# Side-chain substitutions in a minibinder against dephospho-CoA kinase

The starting design is a 94-residue minibinder with four helices, modelled with its first helix lying along dephospho-CoA kinase from Actinomycetota.

Target sequence: MAAHTPFPDYGRNVLQIGIAGGIGSGKSTLTSALERAGIRVIDTDVIAREIVEPGRPAWQALVDAFGLAVTDADGLIDRKFLAAVAFPTPTALRRLNAITHGAIGAEVLRALDEARDVHYAVAVPLFRPEHRTLFRLSEVWATEVEPEVAVSRLIQYRGFSEEDARNRIQSQITNSERTAIVDVVIPNNGAIDELENRIKTLLLERGIAVD

Starting binder sequence: MSLLFLIFEVGYQIQMLDDQLTSEKEKKILWKILGMIGNADNIPLEKALKTVADIKKENLDLSPKMLAFLDQAIEDFQMFKSAMKDLDKGIDSD

On helix 1, binder Phe5 rests against target Thr44, Asp45, Pro125 and Leu126, while binder Phe8 sits among the largely nonpolar target residues Ala48, Val52, Leu82, Leu96, Thr100 and Ile104. Binder Ile7 and Ile14, with Trp31 and Leu34 from helix 2, cover the surface around target Phe87 and Leu93. Helix 4 meets a more charged region that includes target Arg158, Arg168 and Arg178.

All structures and effects on binding described here are computed, with none measured experimentally. Each round is made from, and compared with, the best design so far, called the baseline.

## Round 1: Met79Gln

Met79Gln, in binder helix 4, is predicted to be tolerated. Glutamine is about as long as methionine and stays against target Ile23 and Leu126, while its amide adds a hydrogen bond to target Lys27. The new bond brings no net benefit, and the starting design remains the baseline.

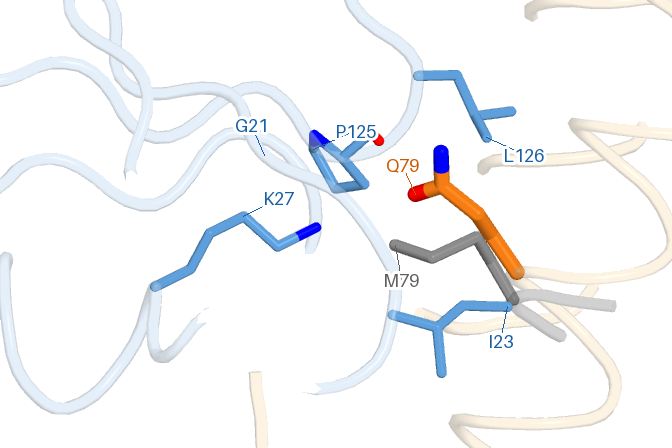
Met79Gln, with the old side chain in gray, the new one in orange, and target residues including Ile23, Lys27 and Leu126 in blue. Dashes in these pictures mark polar contacts in a single prediction; only those that persist from model to model count as bonds in the text.

## Round 2: Glu9Asp

Glu9Asp leaves predicted binding unchanged. The shorter acid on helix 1 loses contact with target Leu126 but keeps the salt bridge to Arg128 and the hydrogen bond to His131. Those polar links may matter more here than side-chain length. Glutamate stays.

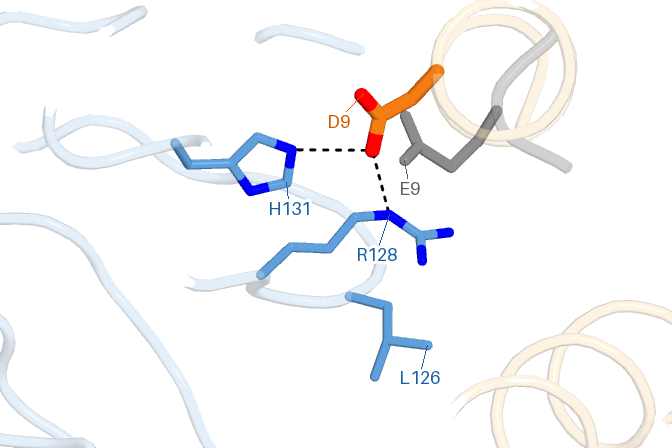
Glu9Asp beside target Leu126, Arg128 and His131.

## Round 3: Ile7Lys

Ile7Lys is predicted to be severely damaging. Isoleucine on helix 1 lies against target Arg79 and Phe87. Lysine keeps these neighbours, reaches target Ala83 and hydrogen-bonds to the Arg79 backbone, but binder Tyr12 loses its hold on target Asn97. A likely cost is stripping water from a charged group in a largely nonpolar spot next to an arginine. Isoleucine is retained.

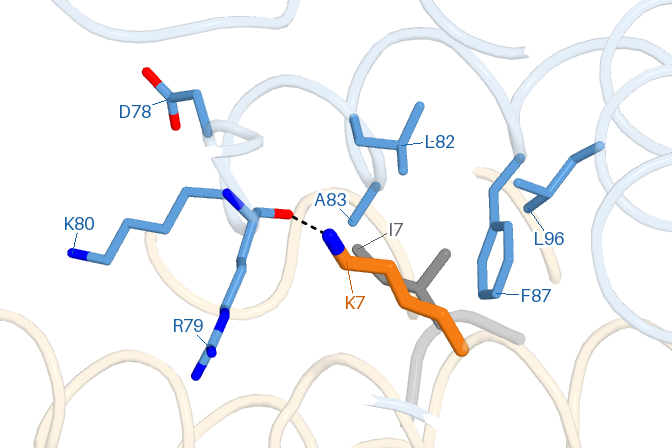
Ile7Lys among target Arg79, Leu82, Ala83 and Phe87.

## Round 4: Gln78His

Gln78His comes out level with the baseline in the prediction. On helix 4, histidine reproduces glutamine's contacts with target Ile23 and Arg168, including the hydrogen bond to the Arg168 backbone, and also touches Ser171. The two polar side chains seem interchangeable, and the substitution is not kept.

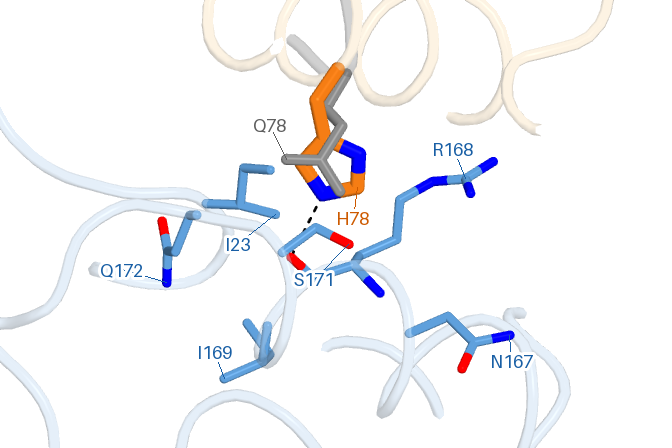
Gln78His near target Ile23, Arg168 and Ser171.

## Round 5: Leu3Arg/Asp19Glu

With Leu3Arg/Asp19Glu, predicted binding is reduced. At the start of helix 1, arginine touches target Arg79 as leucine does, bringing like charges together. Farther along, glutamate fails to keep aspartate's salt bridge with target Arg94. Either change could be responsible, and both are discarded.

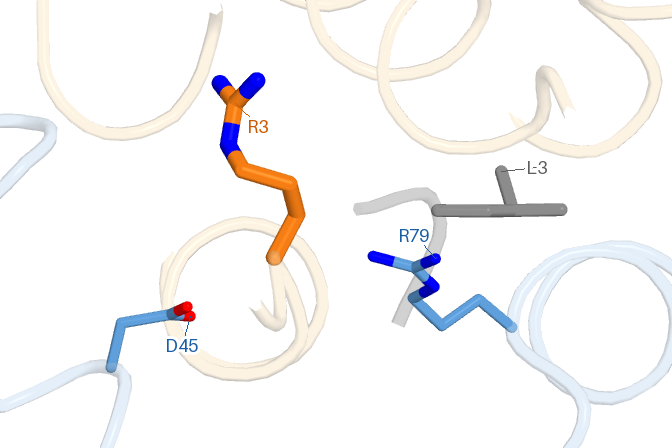
Leu3Arg with target Asp45 and Arg79, the old binder overlaid on the new pose.

## Round 6: Phe5Tyr/Ser82Asp

Phe5Tyr/Ser82Asp is predicted to be advantageous. On helix 1, tyrosine preserves the ring's contacts, reaches target Ala48 and adds a hydrogen bond to target Thr44. On helix 4, serine's hydrogen bond to target Arg158 gives way to an aspartate salt bridge with Arg168 and contact with Ile23.

A hydroxyl at the polar rim of the ring's site and an acid among arginines are both plausible gains, although this round cannot separate them. The pair becomes the new baseline, even though binder Glu9 loses its salt bridge to target Arg128 in this model.

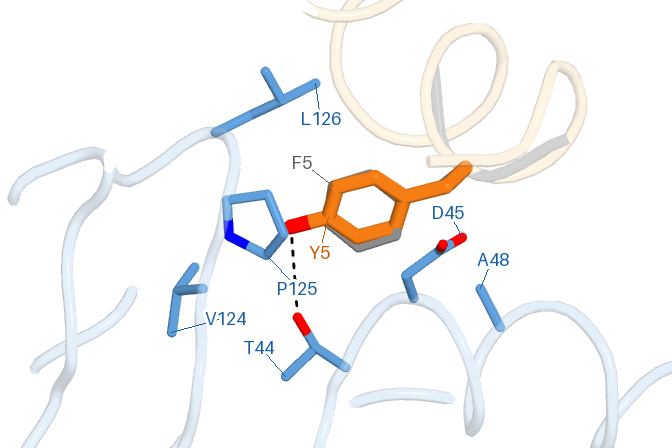
Phe5Tyr among target Thr44, Asp45, Ala48, Pro125 and Leu126.

## Round 7: Glu75Gln/Asp86Lys

Predicted binding is unchanged by Glu75Gln/Asp86Lys. Glutamine gives up the salt bridge with target Arg178, and lysine stays beside target Arg158 without the former charge pairing. These helix 4 bridges may contribute little, or small gains elsewhere may offset their loss. Neither substitution is carried forward.

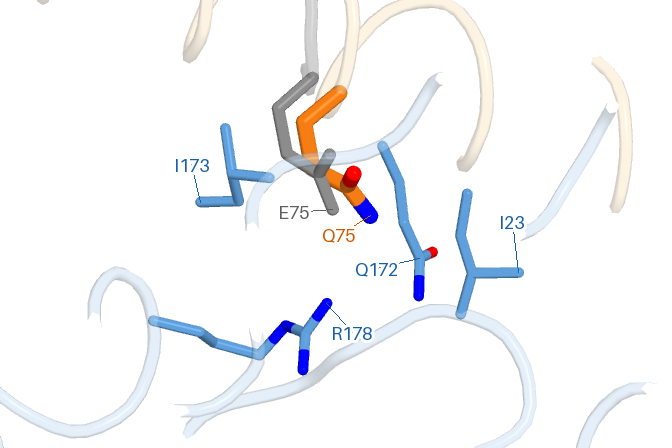
Glu75Gln with target Ile23, Gln172, Ile173 and Arg178.

## Round 8: Gln78Arg

Gln78Arg is tolerated in the prediction. In the current baseline, glutamine hydrogen-bonds to target Ser171, whereas arginine leans on target Arg168. Together with the histidine variant, this suggests a position that accepts varied polar side chains. The baseline keeps glutamine.

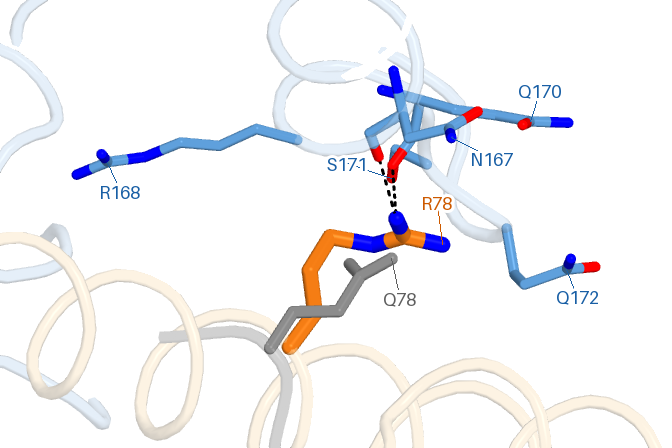
Gln78Arg alongside target Arg168, Ser171 and Gln172.

## Round 9: Gln15His/Asp86Glu

Gln15His/Asp86Glu comes out neither ahead nor behind in the prediction. Histidine on helix 1 preserves the hydrogen bond to target Asn97 and adds contact with Leu93. Glutamate on helix 4 preserves the salt bridge to target Arg158. The binder shifts on the target, but each replacement appears to do its predecessor's job, and the baseline stands.

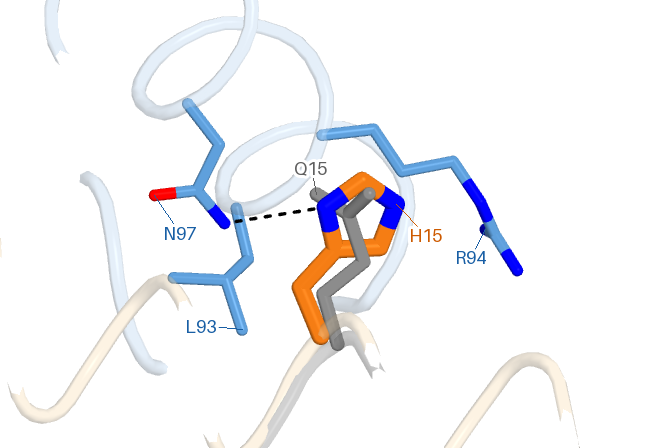
Gln15His facing target Leu93, Arg94 and Asn97.

## Round 10: Leu4Glu

Leu4Glu comes out behind in the prediction. Leucine on helix 1 rests against target Arg79, while glutamate forms a salt bridge with it and also touches target Arg49. Elsewhere, binder Phe8 loses contact with target Ala48, and binder Tyr5 loses its hydrogen bond to target Thr44. Leucine's nonpolar bulk may seat this end of the helix better than a charge pair can, and leucine stays.

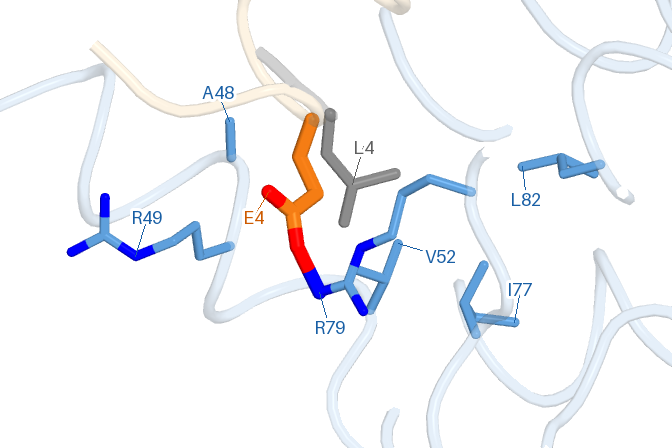
Leu4Glu with target Arg49, Val52, Arg79 and Leu82.

## Round 11: Leu34Ser

Leu34Ser improves predicted binding. Leucine on helix 2 touches target Phe87 and Leu93, whereas the much smaller serine hydrogen-bonds to the Phe87 backbone. The binder settles into a shifted pose, bringing its Leu3 against target Lys80 and its Leu4 against target Arg49.

The gain may come from the new bond, from room to reposition, or both. Binder Tyr5 loses its bond to target Thr44 here too, so that bond appears dispensable. Ser34 joins Tyr5 and Asp82 in the baseline.

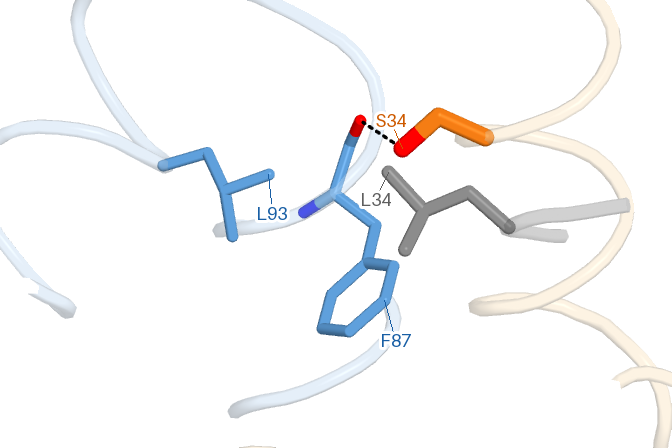
Leu34Ser next to target Phe87 and Leu93.

## Round 12: Leu45Arg

Leu45Arg makes no appreciable difference to predicted binding. In the current pose, neither side chain at this helix 3 position holds a lasting contact with the target, which probably explains the indifference. The substitution is set aside.

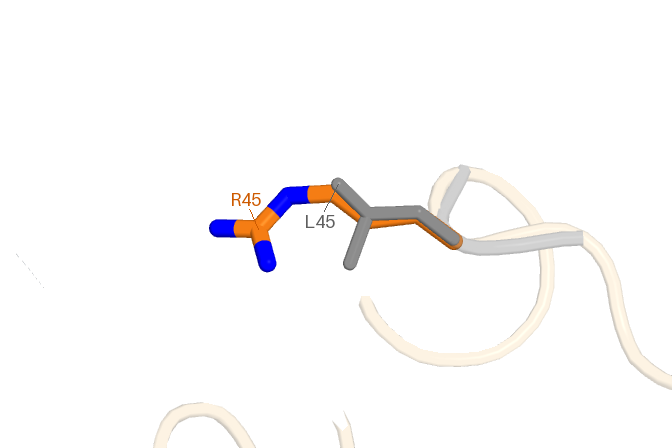
Leu45Arg, with no target residue near enough to be drawn.

## Round 13: Met1Pro/Asp82Ser

Met1Pro/Asp82Ser is predicted to be tolerated. At the binder's N terminus, proline keeps contact with target Pro125 but loses Leu126. Serine on helix 4 only grazes target Arg168, removing the salt bridge. This hints that binder Asp82 is not essential in this pose, though the accompanying proline prevents a clean test. The baseline is retained.

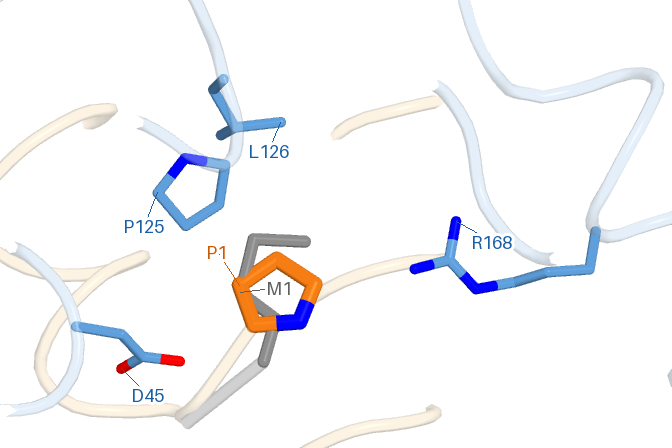
Met1Pro near target Asp45, Pro125 and Leu126.

## Round 14: Phe80Tyr

With Phe80Tyr, predicted binding is unchanged. Either ring on helix 4 lies against target Phe87, and the added hydroxyl finds no hydrogen-bond partner on the target. Phenylalanine remains.

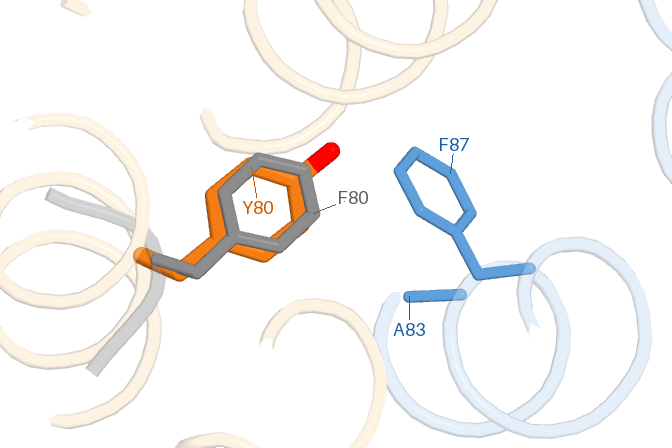
Phe80Tyr beside target Ala83 and Phe87.

## Round 15: Trp31Phe

Trp31Phe is on a par with the baseline in the prediction. Phenylalanine on helix 2 covers target Thr89, Pro90 and Leu93 as tryptophan does, and also meets Pro88. A smaller aromatic ring seems sufficient for this patch, but it is not adopted.

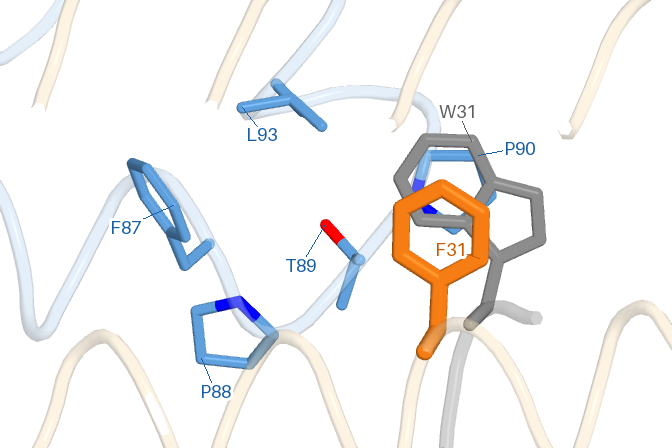
Trp31Phe against target Pro88, Thr89, Pro90 and Leu93.

## Round 16: Asp18Asn/Asp92Asn

Asp18Asn/Asp92Asn leaves predicted binding about where it was. On helix 1, the salt bridge from binder Asp18 to target Arg94 fades to a glancing contact. In the terminal loop, binder residue 92 loses an already faint contact with target Arg49. Binder Asp19 may be partner enough for target Arg94. Both aspartates are kept.

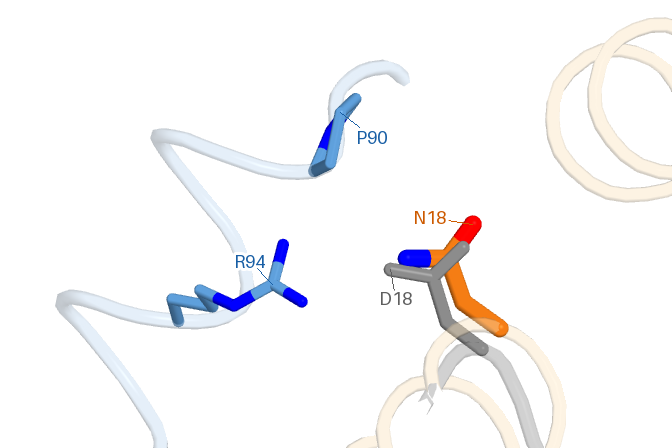
Asp18Asn with target Pro90 and Arg94.

## Round 17: Gly35Met

Gly35Met is predicted to be tolerated. Glycine on helix 2 only brushes target Phe87 and Pro88, while methionine makes fuller contact with Pro88. The extra nonpolar surface yields no clear advantage, so glycine stays.

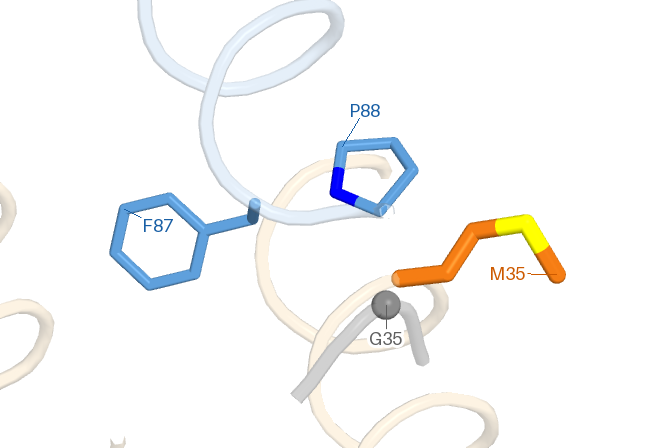
Gly35Met close to target Phe87 and Pro88.

## Round 18: Ser2Tyr/Ile7Met

Ser2Tyr/Ile7Met is predicted to be damaging. Just before helix 1, tyrosine keeps the backbone hydrogen bond to target Asp45 but loses the one made by serine's side chain. Methionine retains isoleucine's contacts with target Arg79, Leu82, Ala83 and Phe87 and extends to Leu96.

Nearby, binder Leu4 parts from target Arg49 and binder Phe8 from target Ala48. The lost hydrogen bond or a poorer fit of the longer side chains could be the cause, but neither substitution is tested alone. Both are dropped.

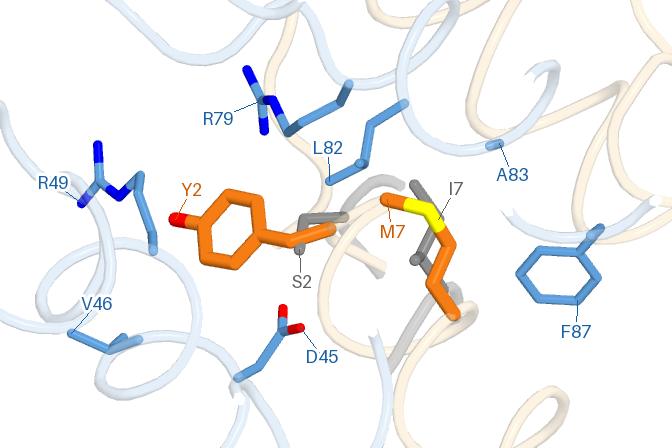
Ser2Tyr/Ile7Met with target Asp45, Arg49, Arg79, Leu82, Ala83 and Phe87.

## The resulting design

The best design in the series is Phe5Tyr/Leu34Ser/Ser82Asp, the baseline since round 11. It comes out far ahead of the start in the prediction, and its interface is modelled with confidence.

Final binder sequence: MSLLYLIFEVGYQIQMLDDQLTSEKEKKILWKISGMIGNADNIPLEKALKTVADIKKENLDLSPKMLAFLDQAIEDFQMFKDAMKDLDKGIDSD

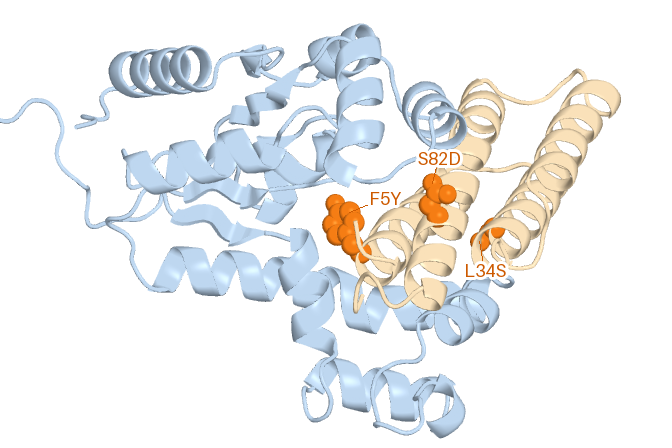
The final complex, with the target in pale blue, the binder in pale orange and the side chains of Phe5Tyr/Leu34Ser/Ser82Asp as orange spheres.

## What this target wants from a binder

The predictions favor a nonpolar face on helix 1. Binder Leu4 and Ile7 lie against target Arg79 and its hydrophobic neighbours, and an aromatic ring at binder position 5 meets target Pro125 and Leu126. Binder Phe8 fills the site lined by target Val52, Leu96 and Ile104, although it is never varied. Polar partners border this face: binder Ser2 with target Asp45, an acid at binder position 9 with target Arg128 and His131, glutamine or histidine at binder position 15 with target Asn97, and binder Asp19 with target Arg94.

On helix 2, the predictions accept either tryptophan or phenylalanine at position 31 and favor a small hydrogen-bonding serine over leucine at position 34, facing the backbone of target Phe87. Binder Tyr5 and Asp82 are favored when introduced together. Helix 4 otherwise accepts a range of substitutions, even some that remove salt bridges.

The predictions argue most clearly against charge in place of the nonpolar side chains early in helix 1, as with lysine at position 7 or glutamate at position 4, even when a new hydrogen bond or salt bridge forms. They also disfavor the pairs Leu3Arg/Asp19Glu and Ser2Tyr/Ile7Met, without showing which member of each is responsible.